# Minibinder mutations against an MmcQ/YjbR family protein

The target is an MmcQ/YjbR family DNA-binding protein from Alphaproteobacteria.

Target sequence: MTPVEIETFAMALPDATKITLWRRQDVYKVRGKVFAICETDSLSFKATGIAYAVLVQDGPGRPAPGFVPGHWVNMPLSEVAPDDAADWIATSYRLAAAGLSKTARAELGIG

Starting binder sequence: SLFRELLKLPDKLFELVVNIIEEAQKRGQSGFIDDLVEDLLEAFKKGKKKYGEEKTYEIFKKIALKHAGKDPKRRRVVEEVLRRQ

In silico complex, binder last:
Amino acid sequence: MTPVEIETFAMALPDATKITLWRRQDVYKVRGKVFAICETDSLSFKATGIAYAVLVQDGPGRPAPGFVPGHWVNMPLSEVAPDDAADWIATSYRLAAAGLSKTARAELGIG
Amino acid sequence: SLFRELLKLPDKLFELVVNIIEEAQKRGQSGFIDDLVEDLLEAFKKGKKKYGEEKTYEIFKKIALKHAGKDPKRRRVVEEVLRRQ
């Protein structure tokens, strides 16, 4: 996949915003919570504990460099299929938004 | 790089820093950001075995306000982010 294709999936989610850091890192947020980071050749996202184990232990995923272990996966874009990207980004969005208020979650349609 | 060092922060601290950078970019006030980020990362490294996340967050707020100093445009960047948190 390409960074433009990742942007398409991330920006389709309710109230998603994008900020580009140092002209090289696209950071996707919902209400100030980061749910995806896209670099030139990789995608970073939050995963459930089971998904993290599957992607990192049994797949091409890596612990995202620098992040606290067990939550963030870094995936080479060459290893990302569109259906997988959509699922991973949507799941990461829900995990990031889980820390928002009940009112904010209701506004986003996620309870 | 500064970005790779930022990834070492717990999510709440990382999000605070990203939000400050975003607000600075929106307001055309990015000139103090690299020095601010370097000081935040140094404070995290020195304090991570001594302080919990809540205390470190308070230290980050103080450092951000110090870097804004008396510049009203820079202060608006930092204060707006802190108000939203």

All structures and binding outcomes here are computed predictions, not measurements.

## Helix 2 beside target Lys29

Is the E22L mutant predicted to bind more strongly than the starting design? No, it appears to bind far more weakly. Binder Glu22 rests against target Ile19 and forms a salt bridge with target Lys29. Leucine cannot pair with that charge, which may explain why the mutant has no reliable placement.

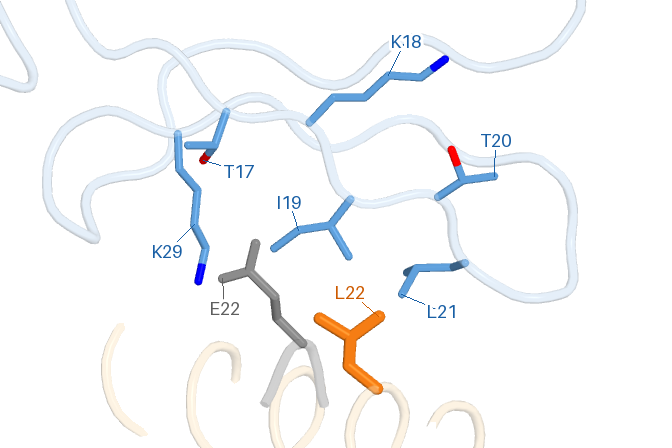
E22L near target Ile19 and Lys29, with the old side chain gray, the new one orange and target residues blue. Dashes in these pictures mark polar contacts in a single prediction; the discussion ignores those that don't recur across predictions.

Does E22D render the binder less effective? No, it is predicted to be more effective, and becomes the incumbent, the design to beat. Aspartate keeps the contacts with target Ile19 and Lys29, while binder Asn19 gains packing against target Gly32. The shorter acid may let helix 2 sit closer.

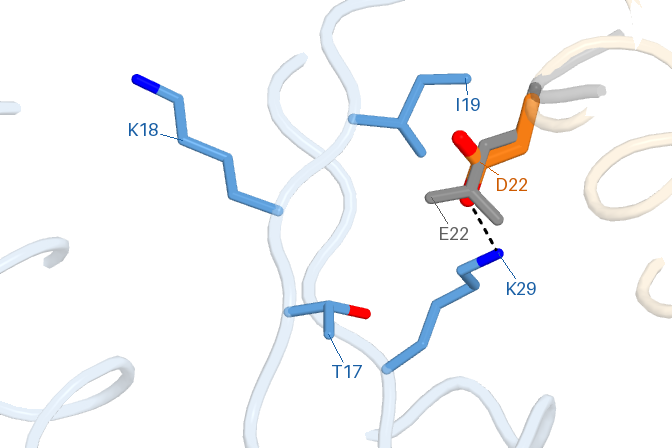
E22D beside target Ile19 and Lys29.

## Helix 1 and the target's loops

Is L7R a gain, a loss or neutral? A predicted gain, and it joins E22D in the incumbent. Binder Leu7 lies along target Pro65, Gly66 and Phe67. Arginine retains the backbone hydrogen bond with Phe67, bonds to Pro65's backbone, and replaces binder Arg4 as the salt-bridge partner of target Glu39. Its long stem and charged tip seem to suit both loop and acid.

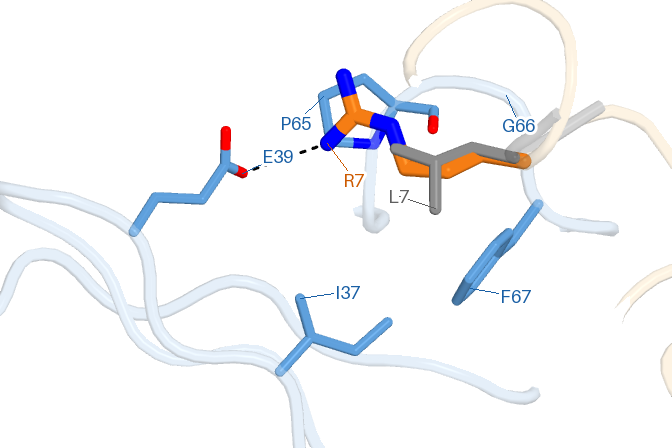
L7R with target Glu39, Pro65, Gly66 and Phe67.

Does L2R help or hurt? Neither, in the prediction, so the incumbent stays. Arginine leans on target Trp22 as binder Leu2 does. Binder Gln25's packing against target Ile19 and binder Asp34's hydrogen bond to target Trp22 disappear without evident cost.

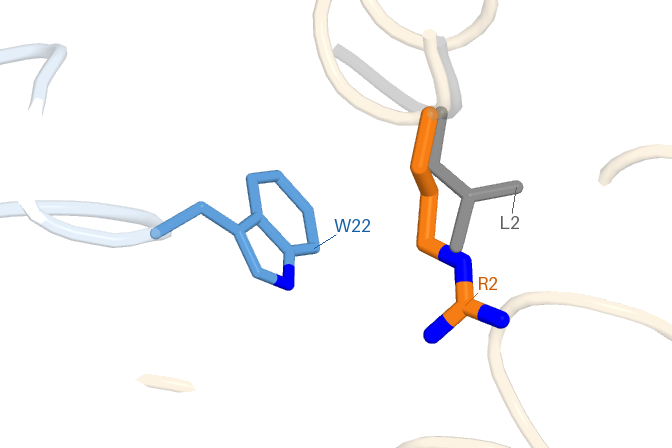
L2R beside target Trp22.

## Around target Lys29 and Gly32

Does N19I cost us anything in binding? Yes, the predicted loss is large. Binder Asn19 hydrogen-bonds to target Lys29 and the backbone of target Gly32. Isoleucine's side chain cannot do this, a likely reason that no convincing complex emerges.

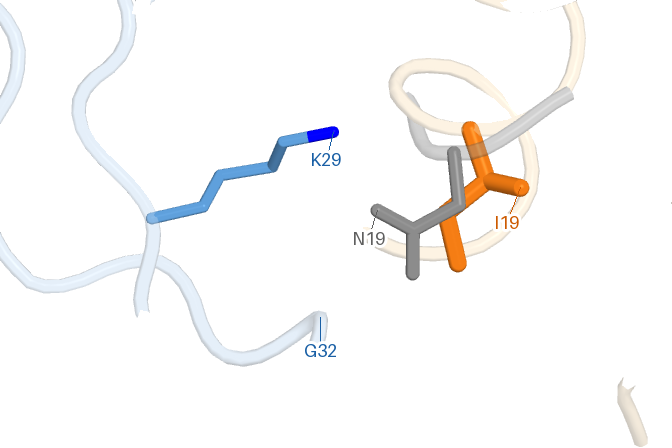
N19I with target Lys29 and Gly32.

Does D22V compromise binding? Yes, severely, by the prediction. Binder Asp22 touches target Ile19 and pairs with target Lys29, whereas valine leaves the binder's placement uncertain. As with leucine, a nonpolar side chain seems a poor substitute for the charge.

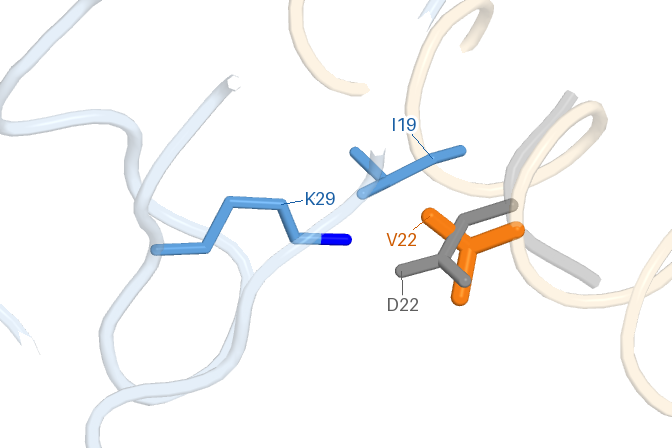
D22V near target Ile19 and Lys29.

## Helix 1 at target Trp22

Is the L2F mutant predicted to bind more strongly? No, it appears comparable and is not kept. Phenylalanine meets target Trp22 just as binder Leu2 does, with no apparent benefit from the aromatic ring.

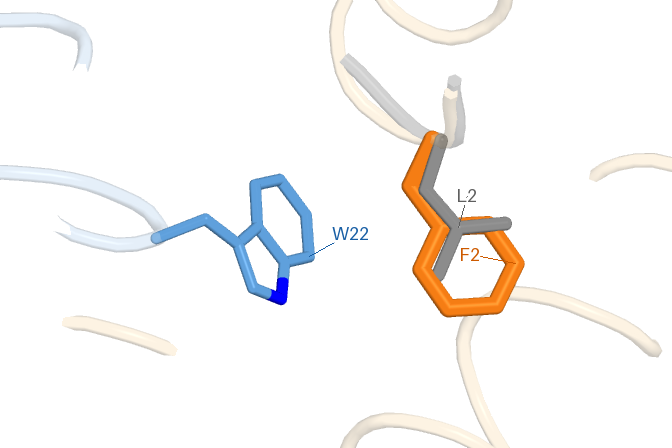
L2F next to target Trp22.

Does F3M render the binder less effective? Yes, it is predicted to bind less well. Binder Phe3 nestles among target Leu21, Trp22, Gln25 and Ile37, and methionine reaches all but Trp22. Binder Arg7 and Lys8 also lose packing against target Pro65 and Gly66, and binder Asp34 loses its bond to target Trp22. The broad ring may help seat the whole helix.

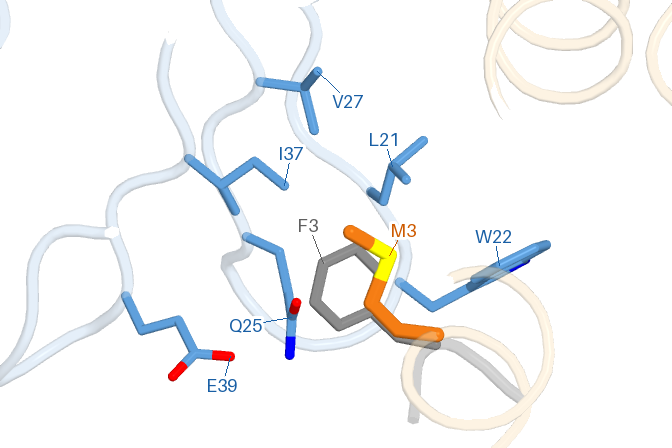
F3M among target Leu21, Trp22, Gln25 and Ile37.

## Across the target's strands and adjoining loops

Does E15Q count as a gain, a loss or neutral? A large predicted loss. Like binder Glu15, glutamine contacts target Lys33 and Val34 and hydrogen-bonds to Val34's backbone. However, the salt bridge to Lys33 goes, as does binder Asp11's hydrogen bond to target His71. Negative charge probably matters in this lysine-rich region.

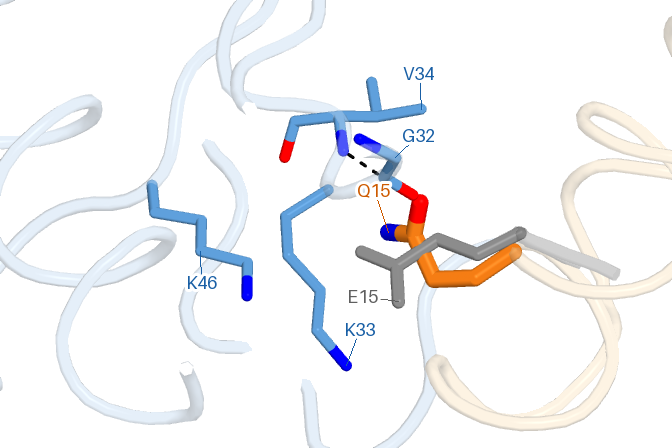
E15Q with target Lys33, Val34 and Lys46.

Does Q25D help or hurt? Neither: predicted binding is similar, and the incumbent stands. Binder Gln25 lies against target Ile19 and hydrogen-bonds to the backbone of target Thr20. Aspartate only grazes Ile19, suggesting that those contacts contribute little.

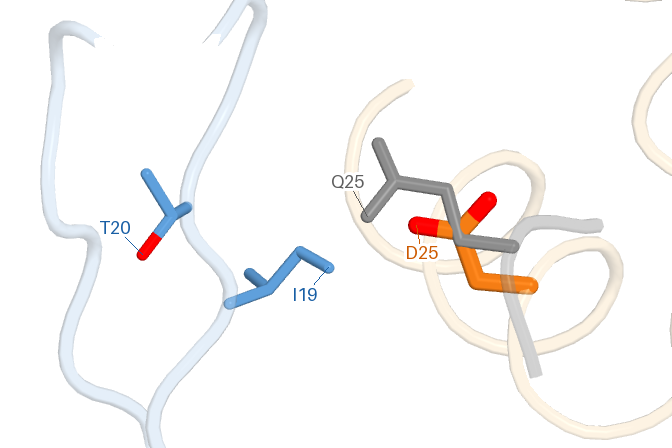
Q25D near target Ile19 and Thr20.

Does L2S cost us anything? No, modelled binding holds, though the incumbent keeps Leu2. Even small, polar serine touches target Trp22. Binder Phe3 gains contact with target Glu39, while binder Asp11 loses its bond to target His71 and binder Gln25 its packing against target Ile19. Position 2 appears tolerant of both size and charge.

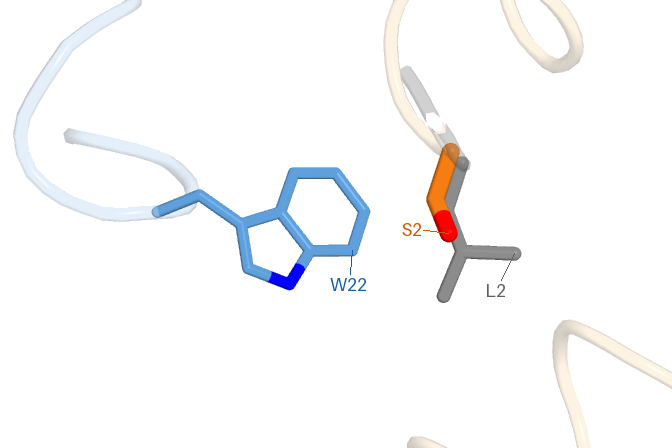
L2S alongside target Trp22.

Does F14Y compromise binding? Yes, it is predicted to weaken it. Tyrosine covers target Val34, Ile37 and Phe67 as binder Phe14 does, but binder Phe3 parts from target Ile37 and binder Lys8 from target Gly66. Fitting a hydroxyl into this nonpolar patch may shift helix 1.

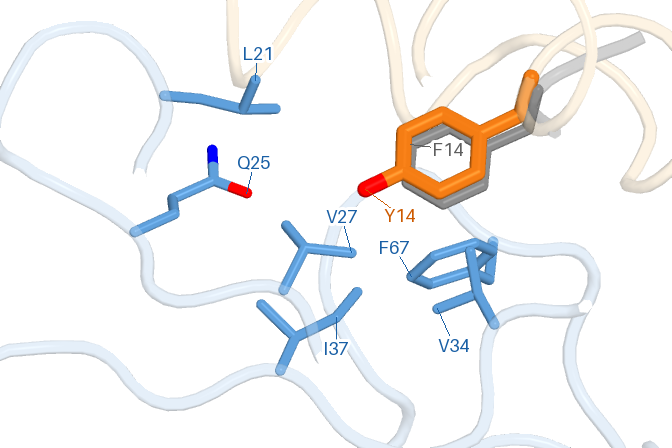
F14Y among target Val34, Ile37 and Phe67.

Is the D22N mutant predicted to bind more strongly? No, it appears far weaker, with no dependable binding arrangement. Asparagine is nearly the size of binder Asp22, which contacts target Ile19, but cannot form its salt bridge with target Lys29. This close comparison points to charge as the requirement.

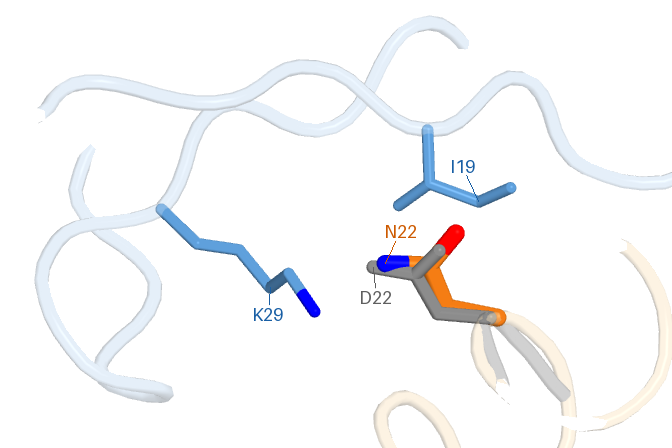
D22N overlaid on the earlier design's pose, near target Ile19 and Lys29.

Does F14D render the binder less effective? Yes, far less in the prediction. Binder Phe14 fits against target Val34, Ile37 and Phe67, but the mutant cannot be placed with confidence. Aspartate probably leaves a gap, and burying its charge among nonpolar groups would be costly.

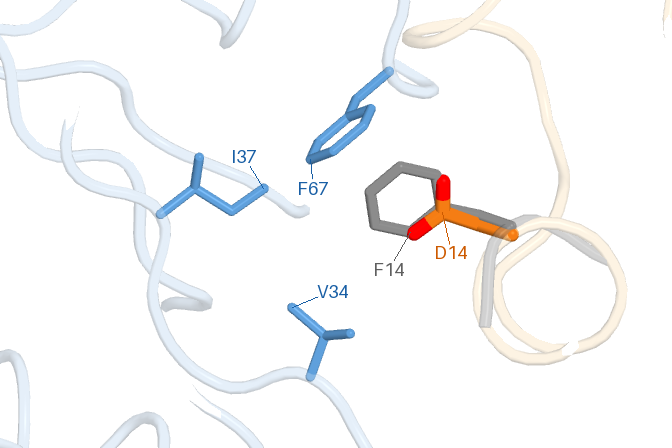
F14D overlaid on the earlier design's pose, with target Val34, Ile37 and Phe67.

Is E15D a gain, a loss or neutral? A predicted gain, carried forward with L7R and E22D. Aspartate keeps binder Glu15's packing against target Lys33 and its hydrogen bond to target Val34's backbone, while binder Val18 takes over the packing against Val34. The salt bridge to Lys33 is absent here too, so its loss alone cannot explain E15Q. Negative charge nearby may be enough, and the shorter side chain may allow a closer fit.

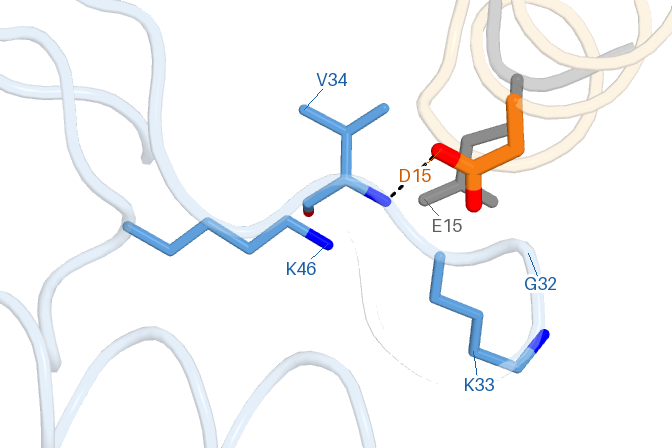
E15D beside target Lys33, Val34 and Lys46.

## The middle of helix 1

Does L6R help or hurt? It greatly hurts predicted binding. Binder Leu6 rests on target Trp22, whereas arginine finds no lasting partner. Binder Leu9 gains a backbone hydrogen bond with target Gly66, but binder Arg7 loses its hold on target Glu39 and Pro65. Removing the nonpolar support seems to reposition the helix.

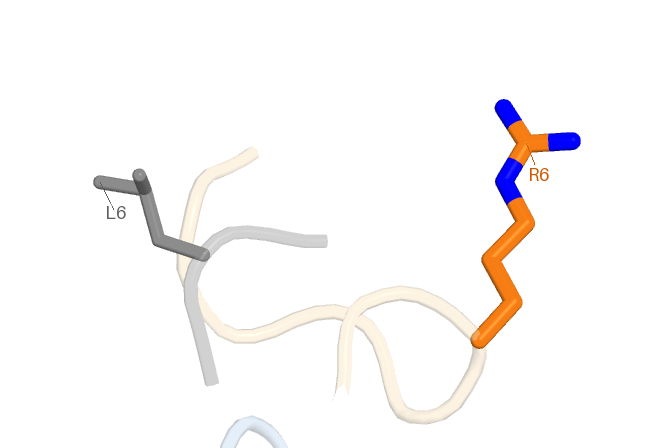
L6R with the old binder laid onto the new pose and no target residue near enough to draw.

## What the target wants from a binder

The best design combines L7R, E15D and E22D, and is predicted to bind far better than the start, with a confidently modelled interface.

Final sequence: SLFRELRKLPDKLFDLVVNIIDEAQKRGQSGFIDDLVEDLLEAFKKGKKKYGEEKTYEIFKKIALKHAGKDPKRRRVVEEVLRRQ

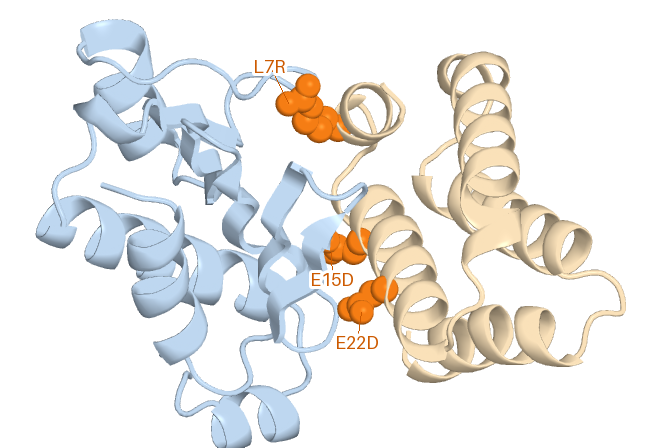
The final complex, with the target pale blue, the binder pale orange and side chains that differ from the start as orange spheres.

The predictions favor a nonpolar center: binder Phe3 against target Leu21, Trp22 and Ile37, binder Leu6 against target Trp22, and binder Phe14 against target Val34, Ile37 and Phe67. Around it, they favor matched polar groups: binder Asp22 and Asn19 at target Lys29, binder Asp15 at target Lys33 and Val34, and binder Arg7 between target Glu39 and the Pro65 loop. At binder positions 15 and 22, the shorter acid fares better.

They disfavor neutralizing either acid, replacing binder Asn19 with isoleucine, putting charge at binder position 6 or 14, and even the conservative-looking F3M and F14Y. Binder positions 2 and 25 tolerate the mutations tried, but show no predicted gain from them.